# Side-chain substitutions in a minibinder for a CENP-V/GFA domain protein

We begin with a helical minibinder of 93 residues, set against a bacterial CENP-V/GFA domain-containing protein.

Here is the target: MNEAKTSGEISGRCLCGAVTMTGVPQRPHVEACHCEMCRRWGGGAFLGIQCGADVRFTGEEHIVRYASSDWAERGFCGKCGSNLFYCFTPASNYSFPAGLFDDPGAVTLHEQIFIDEKPAYYSFAEDSVKKTGAEVIEEAKAAGFSFD

And here is the starting design: GKEEKKAKKELKKLLKKAKKVKSEEEQIKILNEFVKIVKKNPGLFAMFIQLYAIGSKEKKFRELAQEYYKELKKKSKDDKIADIMSKFGMRNQ

The two are predicted to dock like this:
Amino acid sequence: MNEAKTSGEISGRCLCGAVTMTGVPQRPHVEACHCEMCRRWGGGAFLGIQCGADVRFTGEEHIVRYASSDWAERGFCGKCGSNLFYCFTPASNYSFPAGLFDDPGAVTLHEQIFIDEKPAYYSFAEDSVKKTGAEVIEEAKAAGFSFD
Amino acid sequence: GKEEKKAKKELKKLLKKAKKVKSEEEQIKILNEFVKIVKKNPGLFAMFIQLYAIGSKEKKFRELAQEYYKELKKKSKDDKIADIMSKFGMRNQ
Repeated sequence: MNEAKTSGEISGRCLCGAVTMTGVPQRPHVEACHCEMCRRWGGGAFLGIQCGADVRFTGEEHIVRYASSDWAERGFCGKCGSNLFYCFTPASNYSFPAGLFDDPGAVTLHEQIFIDEKPAYYSFAEDSVKKTGAEVIEEAKAAGFSFD
Repeated sequence: GKEEKKAKKELKKLLKKAKKVKSEEEQIKILNEFVKIVKKNPGLFAMFIQLYAIGSKEKKFRELAQEYYKELKKKSKDDKIADIMSKFGMRNQ
């Protein structure tokens, strides 16, 4: 029984406070994405907490959504510019920058993806699973996603 | 099994058709056919995401497809697909 590791809701806000978000981390994990899109988006690795679809916002009128692909949106606060989320839109699966939460609970850096795209000028000290882009693609294939 | 392989071939035909049709109404008809097949073959749930990507720019299609995603996910019992595809989608356009 592992339900207690990240139980309970966490709440966060953008820099100016006009947008808040509340959700339950799906796992007790922060995951880092080093891909070129995430680094261009936020100026560094995207350190995300995945909360799924059961999330609540206040200040939604300030949320600006950018359709970064046919299945993804990235949101930011229109008042202060804080990046708010990456959303996988088929599932409405939200991932939030961990730094937006005042207290994200007992989370650990679990996994780094697209590690082959990480620039040389930084590294994280925490022990974690590291996956290349090819390994991420292999997981999608194993889950039944077809690239043909 | 054998029925799943036949269904997968039919879903691939529907994906090709969806890329060629120009109207949202025709894409929604394809969506409805696709969903009927996936309901009978929950192991093919991941292919639904490919159809979503084809029609997701059309508002009515997207909203209906998101409703179907919730329904199909319950039948699949596969909690990992959203996580895996979310990671894939961060880099791949």

Every structure and binding effect we discuss is computed, and none has been measured.

The binder's third helix lies against the target's Trp71, Phe88 and Phe145, while its fourth meets the target's Thr89 to Ala91. The fifth helix brings charged side chains toward the target's Arg27, Glu31 and Glu111, and places the binder's Met90 among the target's Cys33, Cys38, Phe46 and Tyr86. A short tail follows.

Each variant is built on, and compared with, the best design so far, which we call the parent sequence. Substitutions are always in the binder.

## Glutamate in place of Asp83

With glutamate in place of Asp83, in the fifth helix, we get a predicted loss of binding. Aspartate forms a salt bridge with the target's Arg27 and a hydrogen bond with the target's Gln50. Glutamate, one carbon longer, keeps the bridge but only rests against that glutamine. The longer acid may fit this spot less well, and we keep aspartate.

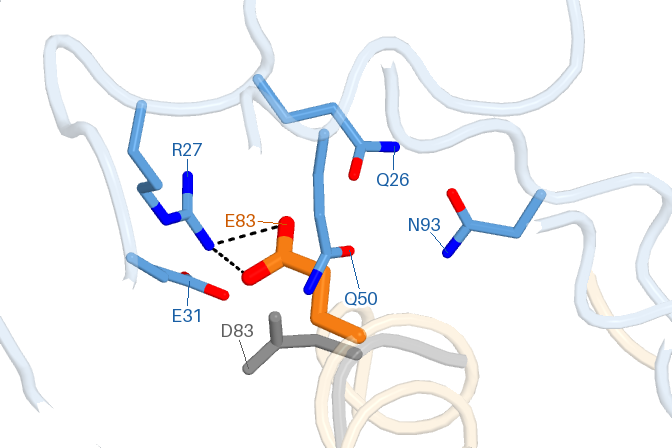
Glutamate (orange) in place of Asp83 (gray), with target residues including Arg27, Glu31 and Gln50 in blue. In every panel, a dashed line is a polar contact in that particular model; some don't hold up in repeat predictions, and the text doesn't count them.

## Phenylalanine in place of Tyr52

Phenylalanine in place of Tyr52, in the third helix, brings a large predicted loss. Tyrosine nestles against the target's Trp71, Thr89 and Pro90 and hydrogen bonds to Thr89. Without the hydroxyl, the ring retains only Pro90, and the binder's Gln66 also loses its bond to the Thr89 backbone. That hydroxyl probably helps seat this whole patch, so tyrosine stays.

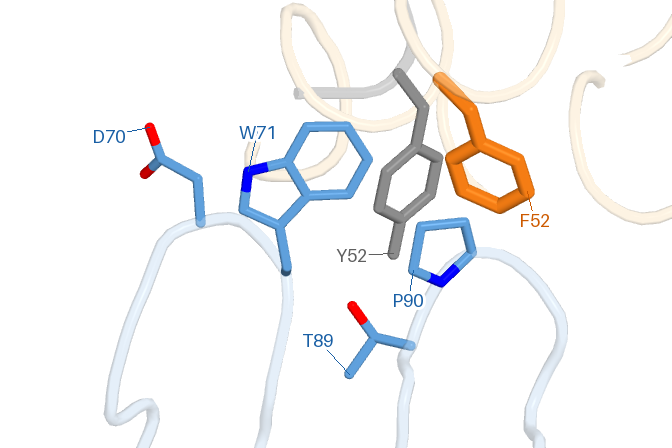
Phenylalanine in place of Tyr52, beside the target's Trp71, Thr89 and Pro90.

## Asparagine in place of Lys87

Putting asparagine in place of Lys87 leaves predicted binding about the same. This fifth-helix lysine pairs with the target's Glu31 and Glu111, but also sits near the target's positive Lys131. Asparagine gives up attraction and repulsion together while still touching the target's Ile113, so perhaps the effects cancel. The parent sequence stands.

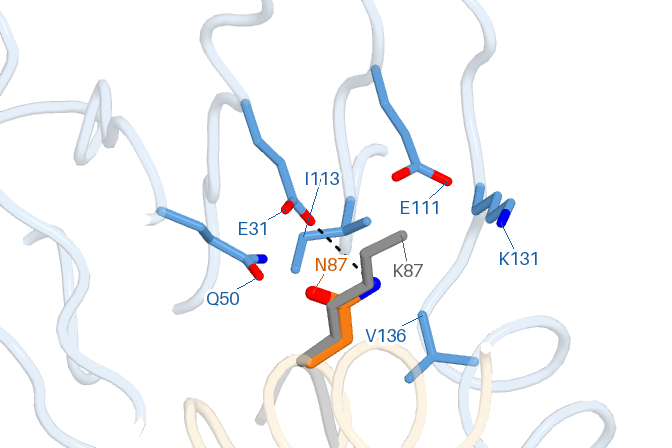
Asparagine in place of Lys87, among the target's Glu31, Glu111, Ile113 and Lys131.

## Leucine in place of Phe88

Leucine in place of the binder's Phe88 gives a predicted gain. From the fifth helix, the aromatic ring meets the target's Trp71, Ile137, Ala140, Phe145 and Phe147. Leucine settles against the target's Val136 and Phe147. Its contacts are less extensive, which suggests that a smaller, branched side chain fits this hydrophobic patch more comfortably. We carry Leu88 forward.

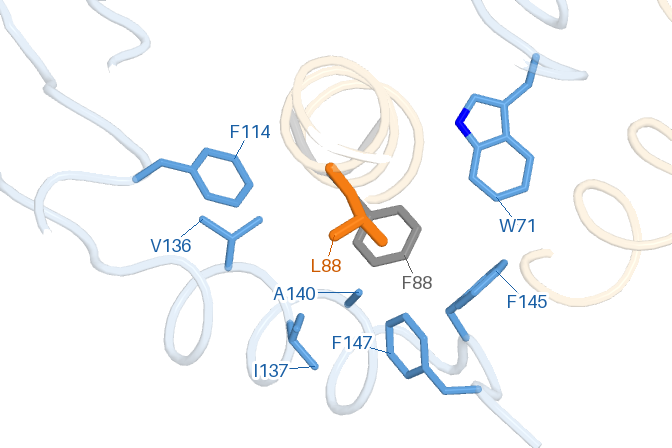
Leucine in place of the binder's Phe88, with the target's Trp71, Val136, Phe145 and Phe147.

## Valine in place of Ala82, arginine in place of Gln93

This variant has valine in place of Ala82 and arginine in place of Gln93, and the result is a predicted loss. In the fifth helix, valine presses on the target's Phe88, which alanine only grazes. At the tail's tip, arginine keeps contact with the target's Met37 and pairs with its Glu36, but approaches its Arg40. Repulsion or crowding could be responsible; we cannot separate them, and keep neither substitution.

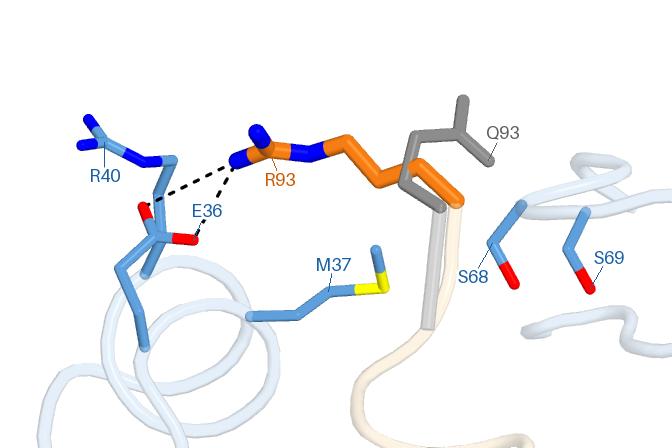
Arginine in place of Gln93, near the target's Glu36, Met37 and Arg40.

## Tyrosine in place of Gln93

Tyrosine in place of Gln93 makes no appreciable difference to predicted binding. The terminal side chain leaves the target's Met37 and lies against its Phe114 and Ile137. Trading one nonpolar surface for another appears to be an even exchange, and glutamine remains.

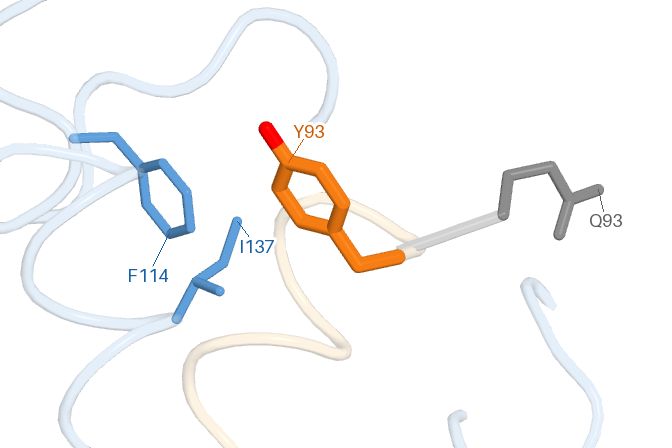
Tyrosine in place of Gln93, by the target's Phe114 and Ile137, with the earlier binder overlaid on the new pose.

## Asparagine in place of Ala46, glutamate in place of Gln93

Combining asparagine in place of Ala46 with glutamate in place of Gln93 produces a large predicted loss. Alanine, in the third helix, sits snugly on the target's Gly144 and Phe145, whereas asparagine hardly meets them. Glutamate preserves the tail's contact with the target's Met37. A larger polar group may be unwelcome at position 46, though the tail's added charge could also matter. We return to the parent sequence.

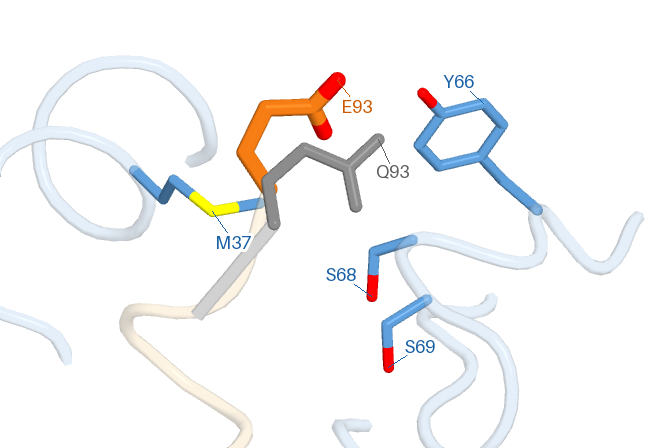
Glutamate in place of Gln93, alongside the target's Met37, Tyr66, Ser68 and Ser69.

## Histidine in place of Tyr52, tyrosine in place of Ile84

For histidine in place of Tyr52 together with tyrosine in place of Ile84, the predicted loss is large. Histidine hydrogen bonds to the target's Pro90 backbone but lets go of its Trp71 and Thr89, and the binder's Gln66 again loses its bond to Thr89. In the fifth helix, the new tyrosine keeps the target's Glu139 and Ala140 and adds Ala143. The resemblance to phenylalanine at position 52 points toward that site, without clearing position 84. Both substitutions are dropped.

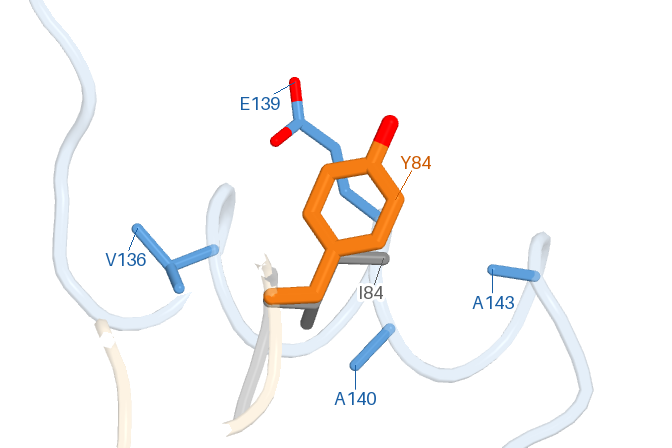
Tyrosine in place of Ile84, with the target's Glu139, Ala140 and Ala143.

## Alanine in place of Leu88, lysine in place of Arg91

Now take alanine in place of Leu88 and lysine in place of Arg91: a predicted loss. In the tail, lysine reproduces arginine's contacts with the target's Cys35 and Phe114 and its salt bridge to Glu117. Alanine merely brushes the hydrophobic patch and no longer reaches the target's Phe147. Position 88 can plausibly become too small, although this pair does not isolate the effect. Leucine and arginine stay.

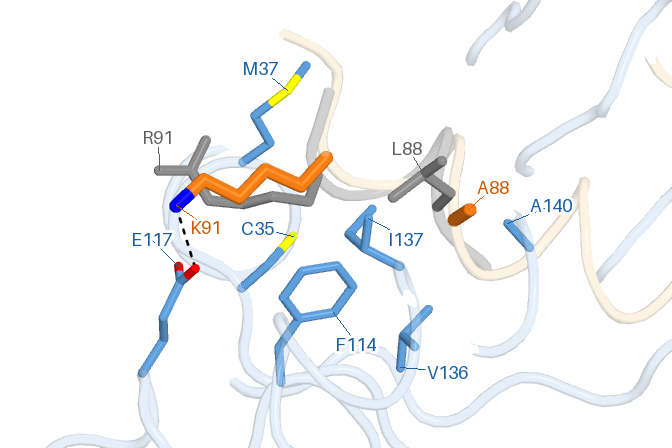
Alanine in place of Leu88 and lysine in place of Arg91, with the target's Cys35, Phe114, Glu117 and Val136.

## Asparagine in place of Gln50

From asparagine in place of the binder's Gln50 comes a predicted gain. Either amide, projecting from the third helix, touches the target's Phe145 and hydrogen bonds to its Ser146 backbone. The shorter asparagine also lies close against Ser146, so it may make the same bond with a tighter fit. Asn50 joins Leu88 in the parent sequence.

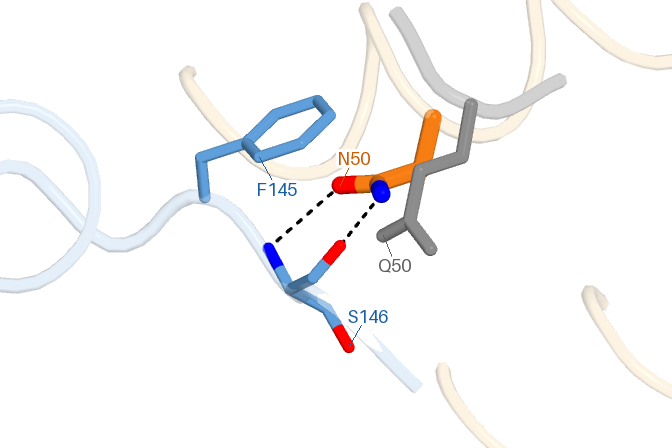
Asparagine in place of the binder's Gln50, next to the target's Phe145 and Ser146.

## Glutamate in place of Lys87

With glutamate in place of Lys87, predicted binding holds roughly steady. The salt bridge switches from the target's Glu111 to its Lys131, and the new acid has the target's Glu31, Glu111 and Glu139 as neighbours. Contact with the target's Ile113 persists. Positive, neutral and negative residues have now fared alike, perhaps because the surroundings carry both charges. We retain lysine.

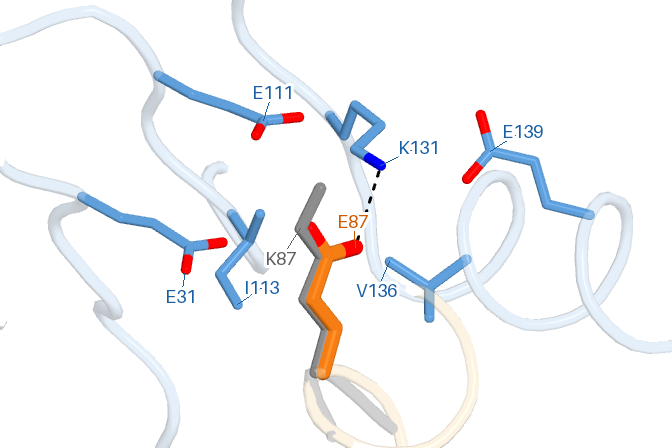
Glutamate in place of Lys87, amid the target's Glu31, Glu111, Ile113, Lys131 and Glu139.

## Tyrosine in place of Lys57

Tyrosine in place of Lys57, in the loop after the third helix, leads to a large predicted loss. Lysine forms a salt bridge with the target's Asp70. Tyrosine hydrogen bonds to that residue's side chain and backbone, but offers no charge, and the binder's Tyr52 loses its close fit against the target's Thr89. The new bonds apparently cannot make up for these changes, so lysine stays.

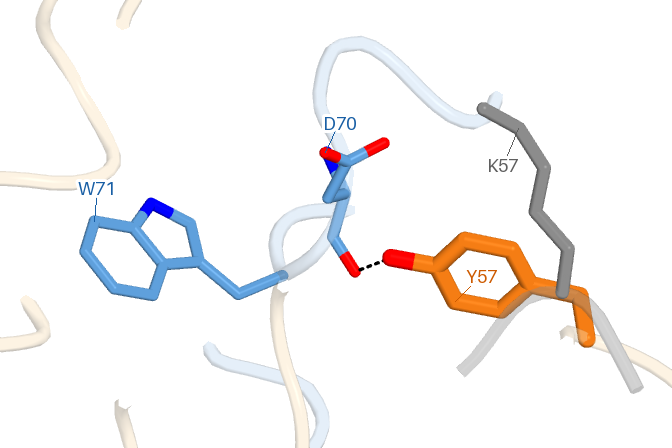
Tyrosine in place of Lys57, beside the target's Asp70 and Trp71.

## Isoleucine in place of Met90

When we put isoleucine in place of Met90, we see a predicted loss. The backbone still hydrogen bonds to the target's Arg74 and Tyr86, and the side chain still meets its Cys33, Cys38 and Tyr86. What disappears is contact with the target's Phe46. The shorter, branched isoleucine seems unable to fill the pocket as methionine does, and is not kept.

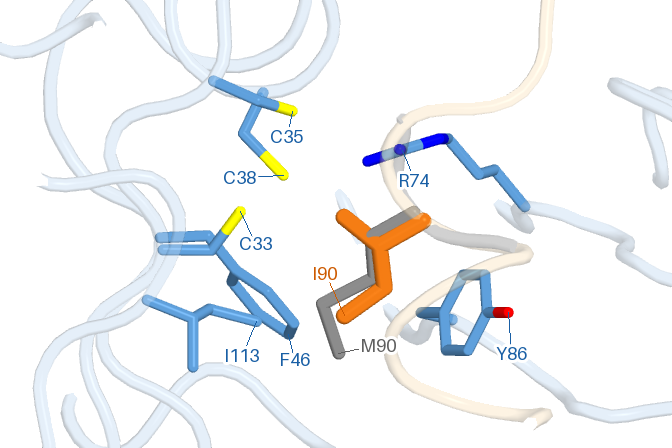
Isoleucine in place of Met90, among the target's Cys33, Cys38, Phe46 and Tyr86.

## Valine in place of Ile49, lysine in place of Met90

Valine in place of Ile49, paired with lysine in place of Met90, leaves predicted binding essentially unchanged. In the third helix, valine keeps the target's Trp71 and Phe145 and adds its Phe88. Lysine preserves methionine's contacts, including the target's Phe46, and forms a salt bridge with its Glu31. This fits a preference for a long, unbranched chain at position 90, though the substitutions could be offsetting each other. Neither is carried forward.

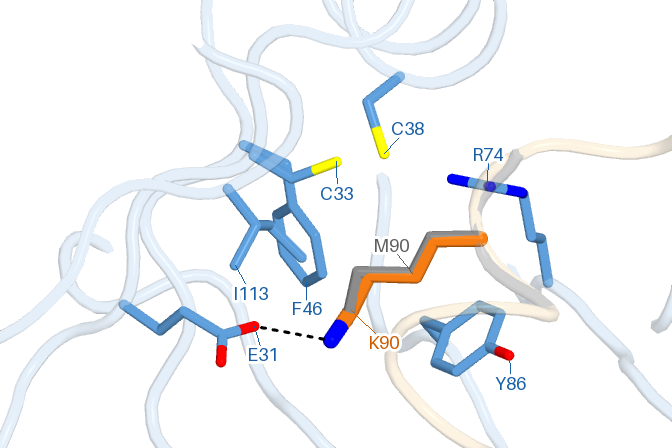
Lysine in place of Met90, with the target's Glu31, Cys33, Cys38, Phe46 and Tyr86.

## Asparagine in place of Asp78, threonine in place of Ala82

Together, asparagine in place of Asp78 and threonine in place of Ala82 yield a predicted gain. Position 78, in a loop, makes no lasting target contact either way. Where alanine only skims the target's Phe88, threonine rests on both that ring and the target's Asn93. The binder's Asp83 also regains its hydrogen bond to the target's Gln50, absent since leucine entered position 88. Threonine offers the more visible explanation, but removing a charge at 78 may contribute. Both enter the parent sequence.

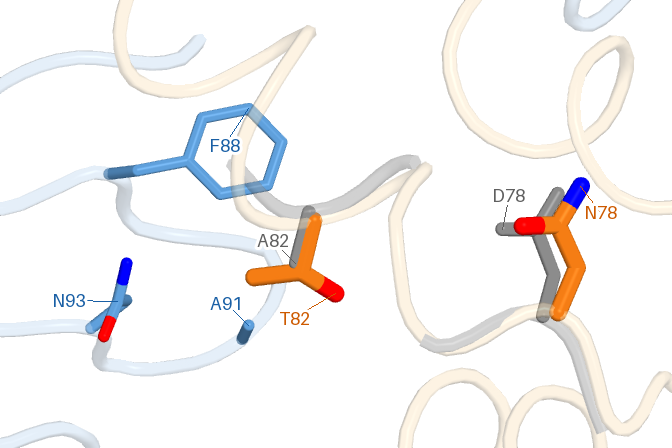
Asparagine in place of Asp78 and threonine in place of Ala82, with the target's Phe88, Ala91 and Asn93.

## Glutamate in place of Asp79

Glutamate in place of Asp79 is predicted to be about neutral. The charge is conserved, and neither acid engages the target consistently from this loop, so there is little reason to expect a difference. Aspartate remains.

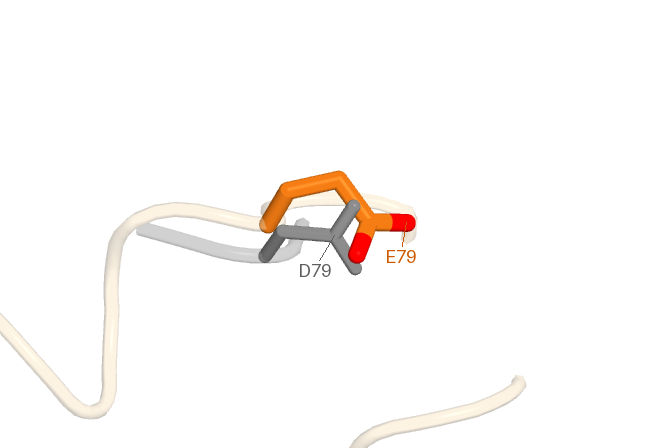
Glutamate in place of Asp79, with no target residue near enough to be drawn.

## Leucine in place of Ile81

Leucine in place of Ile81, in the fifth helix, brings no clear predicted gain or loss. It meets the target's Ala143 more fully than isoleucine does, and the binder's Asn78 gains a hydrogen bond to that residue's backbone. Meanwhile the binder's Asn50 loses its close fit against the target's Ser146. These shifts may balance, and we keep isoleucine.

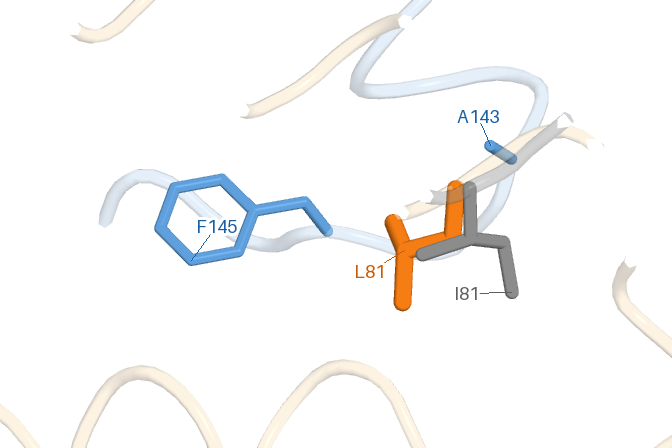
Leucine in place of Ile81, near the target's Ala143 and Phe145.

## The resulting design and what this target wants

The best design overall has asparagine in place of Gln50, asparagine in place of Asp78, threonine in place of Ala82 and leucine in place of Phe88. It shows a large predicted gain over the starting design, and its interface is modelled with confidence.

Its sequence is: GKEEKKAKKELKKLLKKAKKVKSEEEQIKILNEFVKIVKKNPGLFAMFINLYAIGSKEKKFRELAQEYYKELKKKSKNDKITDIMSKLGMRNQ

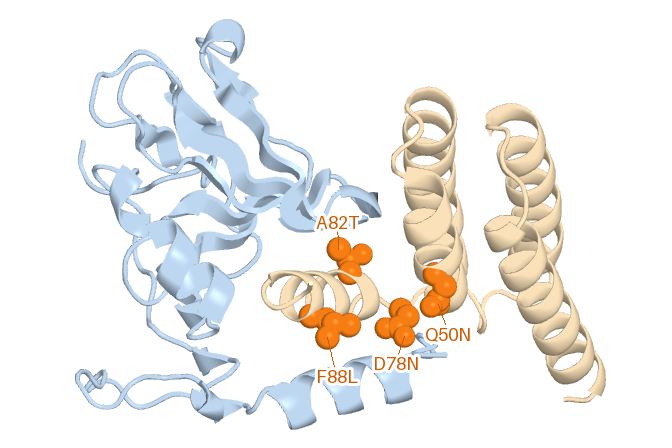
The whole final complex, with the target pale blue, the binder pale orange and side chains that differ from the start as orange spheres.

So what do the predictions favor? On the binder's third helix, they favor tyrosine at 52, offering both a ring and a hydroxyl to the target's Trp71, Thr89 and Pro90. They favor a short amide at 50 against the target's Ser146 and, more tentatively, a small nonpolar residue at 46. In the following loop, they prefer lysine at 57, opposite the target's Asp70.

On the fifth helix, they favor a medium-sized hydrophobic residue at 88, a long unbranched one at 90 that reaches the target's Phe46, and aspartate at 83 beside the target's Arg27. Threonine at 82 and asparagine at 78 are supported as a pair. The binder's Ile49 and Met85 cover target aromatics, and its Arg91 pairs with the target's Glu117, though no variant tests these alone. Positions 79, 81 and 87 tolerate the substitutions tried, as 93 does tyrosine.

The predictions argue against removing the hydroxyl at 52, exchanging the charge at 57 for a ring, lengthening the acid at 83 or putting a shorter, branched chain at 90. For this target, they appear to reward a side chain's fit to its site more than added contact alone.